Proteasome subunit beta: questions about what a nanobody needs to hold it

The target is the proteasome subunit beta from Enterobacterales, possibly one domain of it: MTTVAWDGKTLASDTQASTGDVVCSRNEQKIYTAPSSGWEVYGDKILAIGCSGDCGAEMELQDLMANGMTYATEFLPTFGFSAIAIIGAGRAYVISKKEGDTRANISLQVEPYAIGSGGLIARTAMRCGKDAREAVQVAIEMDCYSGGNVDSFTIDQPAFIIVRKD
The binder is a nanobody, and its starting sequence is: QVQLAESGGGLVQPGGSLRLSCSASGGSGSLTAAGWYRQAPGKQRELVASIYISVGGYTNYADSVKGRFTISRDNVEKRVYLEMNNLKPEDTAVYYCNARFGNKAYWGQGTQVTVSS

Predicted complex (target, then binder):
């Protein structure tokens, strides 16, 4: 159970993991940034992803993007998930797959969007003027399956590049 | 075209062990991910175990088999294994291998596992 929100500049998520109605962690990573070797979807370089859905889907998605993901790419027929994959300012892919399917639905998203159990709450908050971090905070307060802290990835070119070290 | 064949199924008493093998032939490409799935009569196919090779060999198990089953692979031979220990009657099913080479995933035809006294 998860909230991931994208406002066109910032990708944000909660950090709670739960088993049933029991909180297992308040420091679960849900946002992943591309390695130096890179991630690609439809030939576009992916900067970061945020995932919601079955545990382990984020690892399969990272693996497929590392090899260059296209419409013909086949997943194992295991996980159902949704993901937001950041291309650049105002541009993301929304990737979704039903449990049991081998193909994902991949669509370009140019407006604010959110996924997960708190996704509708976060989308509504952004429609009302909140940014992605604020929208996730609202979802944490209202969705019992979202919680912990707010993690984020912001497209802030110079500061981000300088901070990352080899 | 890659073709997958499962082996190692059979009849075993409760508490016993089996080792399933999934072998790939044809095609050329690196094994990037694999999983074992099972389907009992009248039930939906379910994940048993999976392994994602390009991300450091990350493994995932169904709760019902965790601690009893182990997925592994041999990169050189392009094989996937499922070690099944402490087998229970509820583990009775047809077991299927699904393996991805590059961007394409393939199914095997399945092997029967029966756990009965």
């Amino acid at each position: 159970m998860t909230t991931v929100a994208w406002d066109g500049k910032t990708l944000a998520s909660d950090t709670q993991a739960s088993t049933g109605d029991v909180v297992c962690s308040r420091n679960e990573q849900k946002i992943y940034t591309a390695p130096s070797s890179g991630w690609e979807v439809y030939g576009d370089k992916i900067l970061a992803i945020g995932c919601s859905g079955d545990c382990g889907a984020e690892m399969e998605l990272q693996d497929l993007m590392a090899n260059g993901m296209t419409y013909a790419t086949e997943f194992l027929p295991t996980f159902g998930f949704s993901a937001i994959a950041i291309i650049g300012a105002g541009r993301a892919y929304v990737i979704s797959k039903k449990e049991g399917d081998t193909r994902a639905n991949i669509s370009l998203q140019v407006e604010p969007y959110a996924i997960g159990s708190g996704g509708l709450i976060a989308r509504t908050a952004m429609r009302c003027g909140k940014d992605a971090r604020e929208a996730v905070q609202v979802a944490i307060e209202m969705d019992c399956y979202s919680g912990g802290n707010v993690d984020s990835f912001t497209i802030d070119q110079p500061a981000f590049i300088i901070v990352r070290k080899d | 075209q890659v073709q997958l064949a499962e082996s190692g199924g059979g009849l075993v008493q409760p508490g016993g062990s089996l080792r399933l093998s999934c072998s790939a032939s044809g095609g050329s490409g690196s094994l990037t991910a694999a999983g074992w799935y099972r389907q009992a009569p009248g039930k939906q196919r379910e994940l048993v175990a999976s392994i994602y090779i390009s991300v450091g060999g990350y493994t995932n198990y169904a709760d019902s088999v965790k601690g009893r089953f182990t997925i592994s692979r041999d990169n050189v031979e392009k094989r996937v294994y499922l070690e099944m220990n402490n087998l229970k009657p509820e583990d009775t099913a047809v077991y299927y291998c699904n393996a991805r080479f590059g961007n394409k995933a393939y199914w095997g035809q399945g092997t029967q596992v029966t756990v009965s006294s």

Everything below, structures and outcomes alike, is computed rather than measured in a laboratory, so whether any of these designs really binds is unknown. Residues are numbered straight along each chain.

Q: Step 1 makes two replacements at once, V55L + N103H. In the binder's CDR2, Val55 packs against the target's Asp63. In CDR3, Asn103 packs on the target's Thr73 and pairs backbone to backbone with its Glu74. Does V55L + N103H weaken or strengthen predicted binding to the target?

A: Strengthens, the prediction says, and plainly. Leu55 now reaches the target's Met59 as well as Asp63. His103 keeps the backbone pairing and adds a hydrogen bond to Thr73. The larger side chains probably help by covering more of the target, but the two changes arrive together and neither can claim the gain. Both are carried forward into the parent sequence.

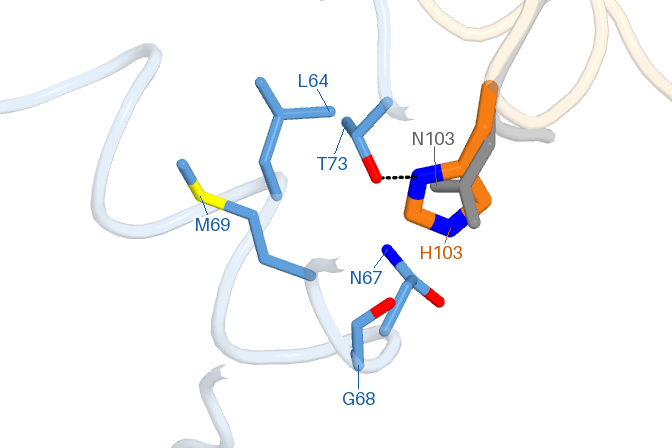
Close-up of N103H, with the old side chain in gray, the new one in orange, and the target's Leu64, Asn67, Gly68, Met69 and Thr73 in blue. Dashes in these pictures mark polar contacts in a single prediction; a bond that most other predictions lack is treated as absent in the text.

Q: Step 2 is T32K, in the binder's CDR1. Thr32 sits at the edge of the interface, only just within reach of the target's Asp63. Is T32K likely to make the binder stickier toward the target?

A: No, it is likely much less sticky. The prediction no longer settles on a placement for the binder, so there are no new contacts to read. A positive lysine near a negative aspartate might look attractive on paper, and the contacts do not explain why it fails. The parent sequence stays as it was.

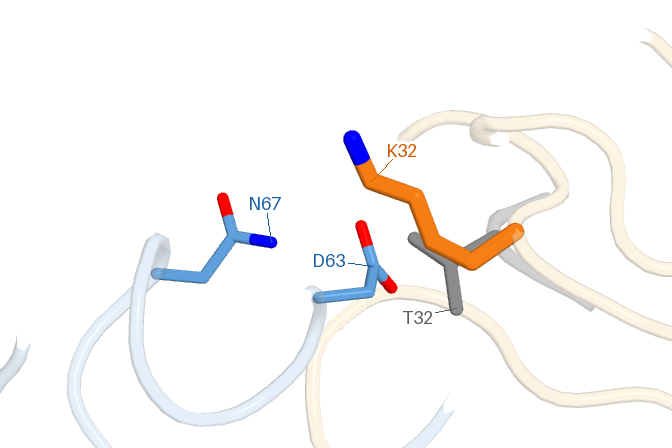
Close-up of T32K, with the target's Asp63 and Asn67.

Q: Step 3 returns to CDR3 with H103Y. In the parent sequence, the binder's His103 packs on and hydrogen-bonds to the target's Thr73, while its backbone pairs with Glu74. Does H103Y improve predicted binding, or is it a liability?

A: It's a liability in the prediction, and a large one. The complex loses its settled arrangement, so Tyr103 has no dependable contacts. Tyrosine is bulkier than histidine, and perhaps this spot has no room for it. The replacement is dropped.

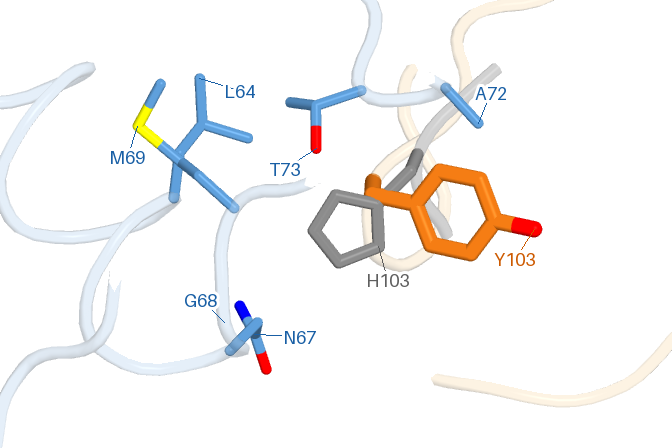
Close-up of H103Y, with the target's Leu64, Asn67, Gly68, Met69, Ala72 and Thr73.

Q: Step 4 is S54D, in CDR2. The binder's Ser54 makes a hydrogen bond to the target's Asp63. Is the S54D variant predicted to be worse at binding the target than the parent sequence?

A: Yes, it is predicted to be far worse, and no reliable placement survives. The likely reason is charge: the replacement sets a negative aspartate beside the target's own negative Asp63, and like charges repel. Serine stays at position 54.

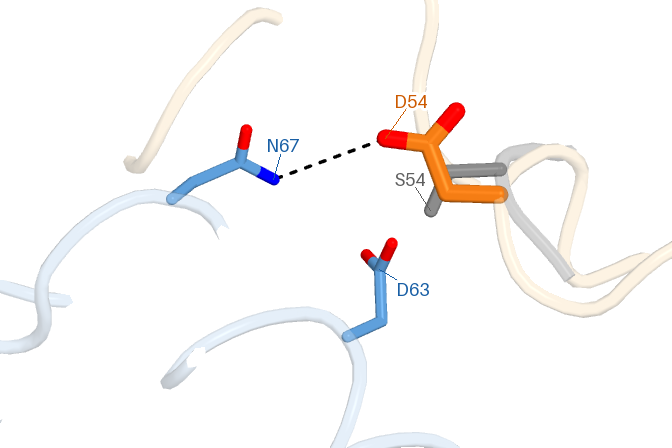
Close-up of S54D, with the target's Asp63 and Asn67.

Q: Step 5 is A105R, near the end of CDR3. The binder's Ala105 contributes through its backbone, which hydrogen-bonds to the target's Glu74. Is the A105R variant a weaker or stronger partner for the target?

A: Weaker, it appears from the prediction, and by a wide margin. The binder's position becomes uncertain, so no contacts can be assigned to Arg105. Having an opposite charge close by in Glu74 does not rescue it; a long, charged side chain probably suits this spot poorly. Alanine remains.

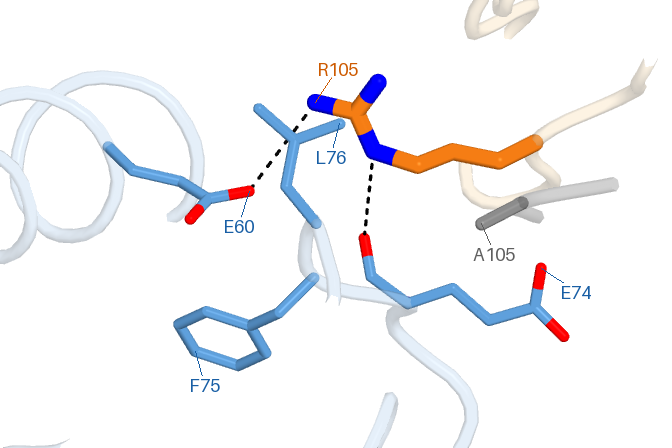
Close-up of A105R, with the target's Glu60, Glu74, Phe75 and Leu76.

Q: Step 6 is Y52I, in CDR2. The binder's Tyr52 packs on the target's Glu60, Leu76 and Phe79. Is predicted binding tighter or looser after Y52I?

A: Neither, really; the prediction is about level. Ile52 gives up Leu76 and Phe79 but packs on Met59 and Asp63 while keeping Glu60. One set of contacts seems to make up for the other, which suggests that a greasy side chain can serve here without an aromatic ring. With no gain to bank, the parent sequence keeps Tyr52.

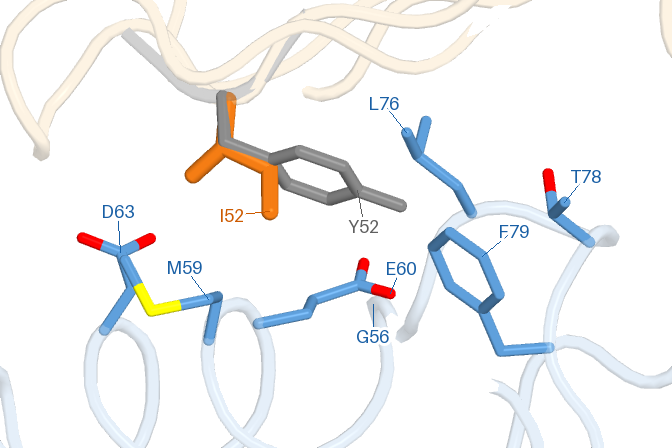
Close-up of Y52I, with the target's Gly56, Met59, Glu60, Asp63, Leu76, Thr78 and Phe79.

Q: Step 7 is S50R, also in CDR2. The binder's Ser50 is a small residue that only grazes the target's Leu76 and Thr78. Does S50R weaken or strengthen predicted binding to the target?

A: Weakens, by a large predicted margin, with no trustworthy placement left. Arginine is much larger than serine and carries a charge, and a likely explanation is that this close-set spot cannot take it. Ser50 is kept.

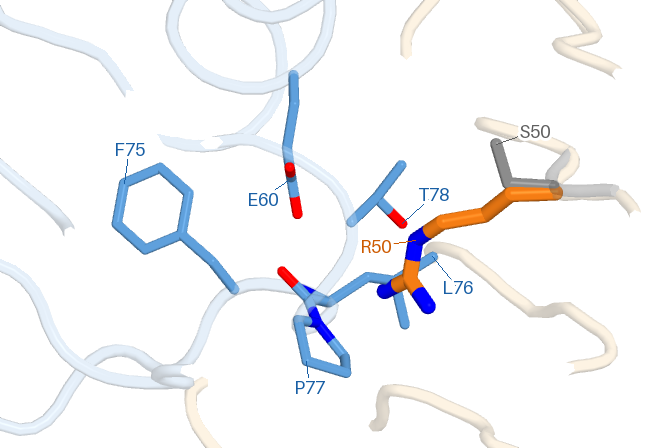
Close-up of S50R laid onto the earlier design's pose, with the target's Glu60, Phe75, Leu76, Pro77 and Thr78.

Q: Step 8 pairs Y58F + A105K. The binder's Tyr58, in CDR2, packs on the target's Gly56 and Met59; Ala105, in CDR3, offers its backbone hydrogen bond to Glu74. Is Y58F + A105K likely to make the binder stickier toward the target?

A: No, likely far less sticky, and again the arrangement is lost. Y58F removes only a hydroxyl, while A105K brings in a long, charged side chain, as A105R did. That likeness is suggestive, but the pair is never separated here, so the blame stays shared. Neither replacement is kept.

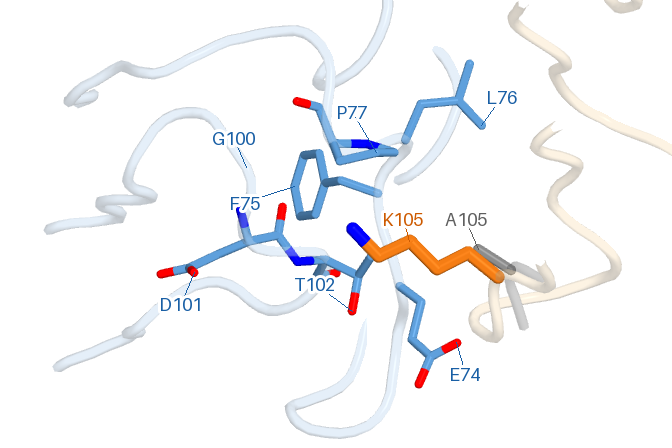
Close-up of A105K laid onto the earlier design's pose, with the target's Glu74, Phe75, Leu76, Pro77, Gly100, Asp101 and Thr102.

Q: Step 9 pairs R100F + H103N, both in CDR3. The binder's Arg100 forms salt bridges with the target's Glu60 and Asp63 and packs on Leu64. His103 packs on and hydrogen-bonds to Thr73, and pairs through its backbone with Glu74. Does R100F + H103N improve predicted binding, or is it a liability?

A: It's a liability, and a severe one as predicted, with no stable placement. Phenylalanine has no charge to offer the two acidic residues, which may be part of the trouble. H103N restores the starting residue, but the step cannot say how much each change costs. Arg100 and His103 both stay.

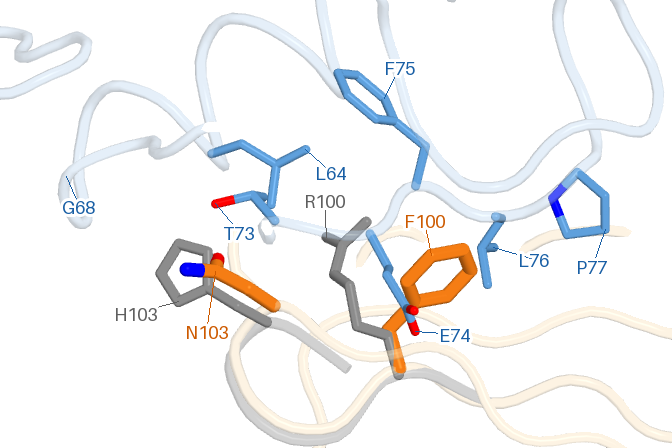
Close-up of R100F + H103N laid onto the earlier design's pose, with the target's Leu64, Gly68, Thr73, Glu74, Phe75, Leu76 and Pro77.

Q: Step 10 is Y58R, on its own. The binder's Tyr58 packs on the target's Gly56 and Met59. Is the Y58R variant predicted to be worse at binding the target than the parent sequence?

A: Yes, it is predicted to be far worse, and the binder's placement dissolves. The swap trades an aromatic ring for a charged chain, probably a poor match for the nonpolar side chain of Met59. Tyr58 remains.

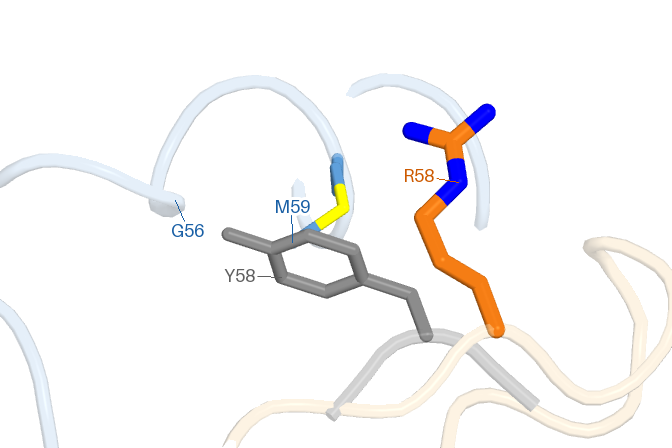
Close-up of Y58R, with the target's Gly56 and Met59.

Q: Step 11 is A105L. The binder's Ala105 still touches the target only through its backbone hydrogen bond to Glu74. Is the A105L variant a weaker or stronger partner for the target?

A: Stronger, it appears, and the predicted gain is large. Leu105 keeps the backbone bond and now packs on the target's Glu74 and Thr102. Elsewhere, His103 gains packing on Leu64, while Tyr37 loses its hydrogen bond to Thr78 and Asn98 its packing on Pro77. The larger, uncharged side chain probably earns its place by covering surface that alanine leaves bare. A105L joins the parent sequence.

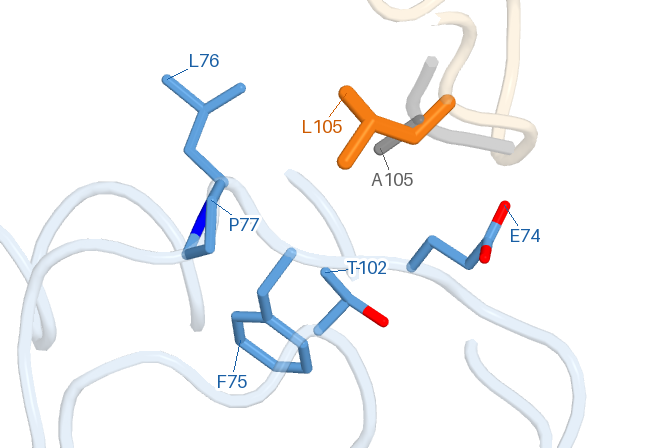
Close-up of A105L, with the target's Glu74, Phe75, Leu76, Pro77 and Thr102.

Q: Step 12 is R100K. In the updated parent sequence, the binder's Arg100 forms salt bridges with the target's Glu60 and Asp63, packs on Glu60 and Leu64, and hydrogen-bonds to the backbone of Glu74. Is predicted binding tighter or looser after R100K?

A: Looser, by a large predicted margin, with no clear placement. Lysine keeps the positive charge, so charge alone seems not to be enough. Arginine's broader polar group can hold several partners at once, and that may be what is missed. Arg100 stays.

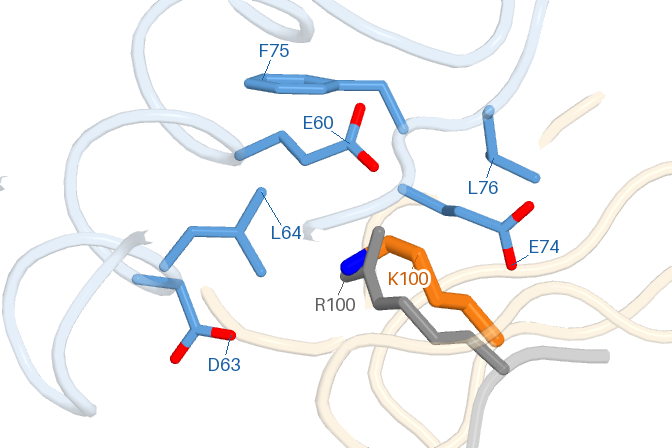
Close-up of R100K, with the target's Glu60, Asp63, Leu64, Glu74, Phe75 and Leu76.

Q: Step 13 is R100W, at the same position and with the same contacts at stake: the target's Glu60, Asp63, Leu64 and the backbone of Glu74. Does R100W weaken or strengthen predicted binding to the target?

A: Weakens, again heavily in the prediction, and the pose is lost. Tryptophan is large enough to cover surface but carries no charge, so it cannot replace the salt bridges to the acidic pair. The parent sequence is unchanged.

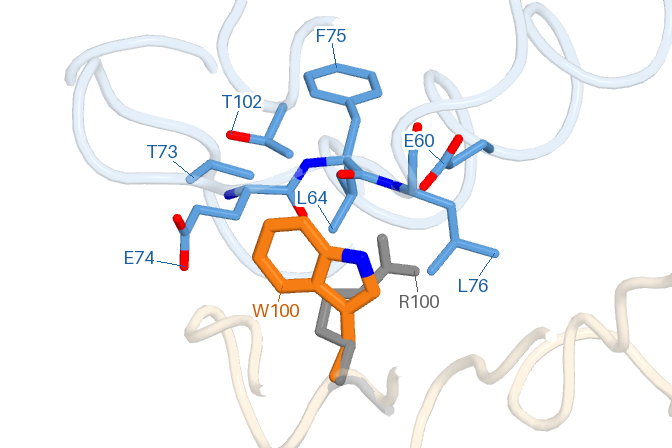
Close-up of R100W laid onto the earlier design's pose, with the target's Glu60, Leu64, Thr73, Glu74, Phe75, Leu76 and Thr102.

Q: Step 14 is Y52G. The binder's Tyr52, in CDR2, packs on the target's Glu60 and Leu76. Is Y52G likely to make the binder stickier toward the target?

A: No, likely less sticky, though here the placement holds. Gly52 has no lasting contact with the target, and a new hydrogen bond from His103 to the backbone of Gly68 does not make up the difference. Glycine has no side chain, so the lost packing is the probable cost. Tyr52 is retained.

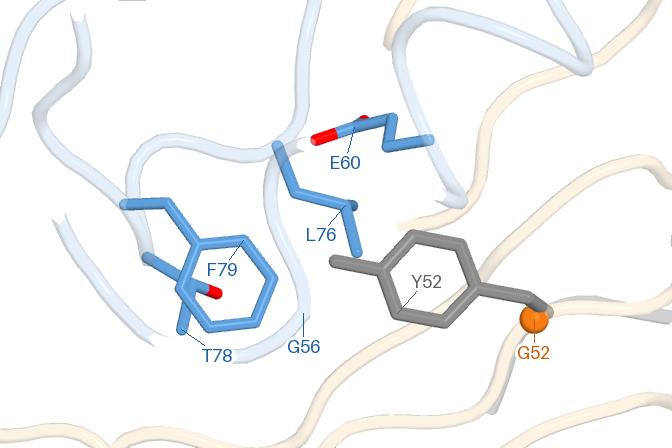
Close-up of Y52G, with the target's Gly56, Glu60, Leu76, Thr78 and Phe79.

Q: Step 15 pairs Y58M + R100S. The binder's Tyr58 packs on the target's Met59, and Arg100 holds Glu60, Asp63, Leu64 and the backbone of Glu74. Does Y58M + R100S improve predicted binding, or is it a liability?

A: It's a liability, a large one by prediction, and no firm placement remains. Serine is short and uncharged, so the salt bridges must go, which may well matter. Y58M changes at the same time, however, and its own effect is unknown. Both replacements are set aside.

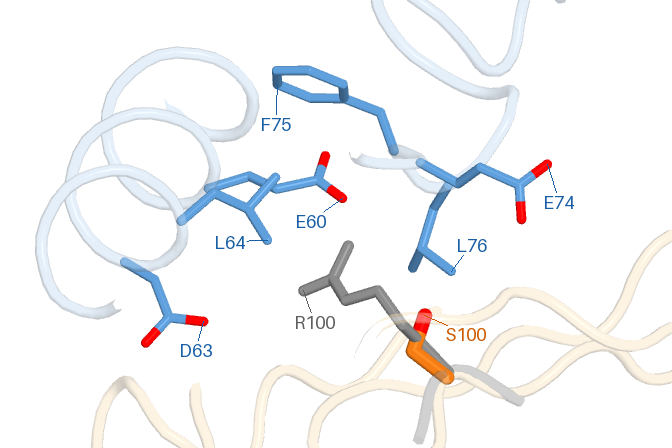
Close-up of R100S laid onto the earlier design's pose, with the target's Glu60, Asp63, Leu64, Glu74, Phe75 and Leu76.

Q: Step 16 is A34L, in CDR1. The binder's Ala34 lies mostly behind the interface, with only a faint touch on the target's Leu76. Is the A34L variant predicted to be worse at binding the target than the parent sequence?

A: Yes, it is predicted to be far worse. Yet Leu34 touches Leu76 as faintly as alanine did, and His103 even gains hydrogen bonds to the backbones of Asn67 and Gly68. The contacts do not explain the drop. Ala34 stays.

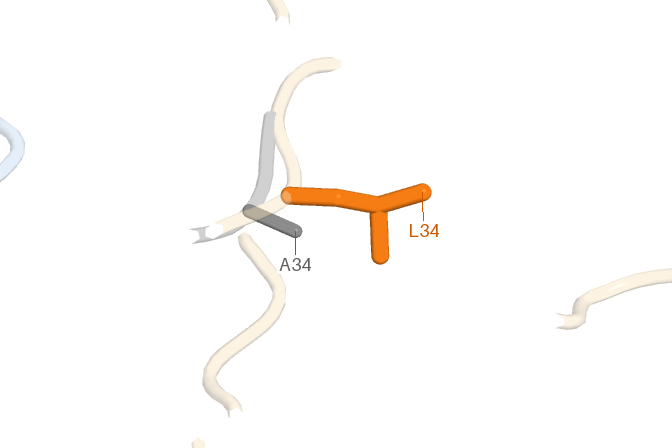
Close-up of A34L, where no target residue is close enough to be drawn.

Q: Step 17 is Y52W. The binder's Tyr52 packs on the target's Glu60 and Leu76. Is the Y52W variant a weaker or stronger partner for the target?

A: Stronger, it appears, by a plain predicted margin. Trp52 packs on Glu60, Leu76, Thr78 and Phe79, and hydrogen-bonds to Glu60. Nearby, Ser50 gains a hydrogen bond to Thr78 and Asn60 packs on Thr78, while Trp107 gives up its packing on Pro77. Tryptophan's larger aromatic surface is the likely source of the gain. Y52W is carried forward.

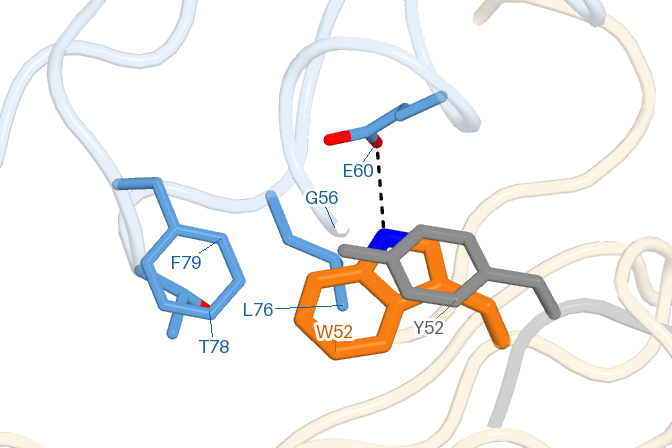
Close-up of Y52W, with the target's Gly56, Glu60, Leu76, Thr78 and Phe79.

The best design overall is this one, carrying V55L, N103H, A105L and Y52W, and predicted to be far better than the start: QVQLAESGGGLVQPGGSLRLSCSASGGSGSLTAAGWYRQAPGKQRELVASIWISLGGYTNYADSVKGRFTISRDNVEKRVYLEMNNLKPEDTAVYYCNARFGHKLYWGQGTQVTVSS

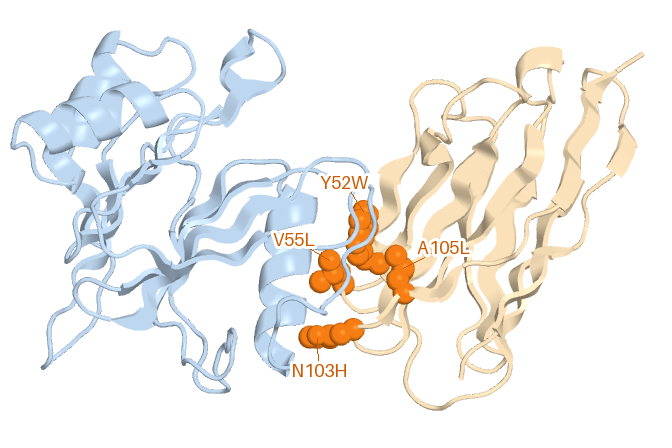
The whole final complex, target in pale blue and binder in pale orange, with the side chains that differ from the start shown as orange spheres.

What, then, does this target want from a binder? The predictions favor arginine at position 100, facing the acidic Glu60 and Asp63; lysine and tryptophan each fail there alone, and phenylalanine and serine fail in company. They favor a broad side chain at 52, where tryptophan leads, tyrosine and isoleucine are level, and glycine falls behind. At 105 they favor leucine over alanine, and disfavor arginine; lysine also fails, though alongside Y58F.

Position 103 suits histidine, which reaches Thr73, and not tyrosine. Leucine at 55 looks useful beside Met59, but it arrives together with N103H, so its own share is unknown. Tyrosine at 58 is best left in place: arginine fails there, while phenylalanine and methionine are tried only with other changes.

Things to avoid are a negative charge at 54, next to the target's Asp63, and a large charged residue at 50. Positions 32 and 34 deserve caution too, since T32K and A34L are both predicted to cost a great deal for reasons the contacts do not show.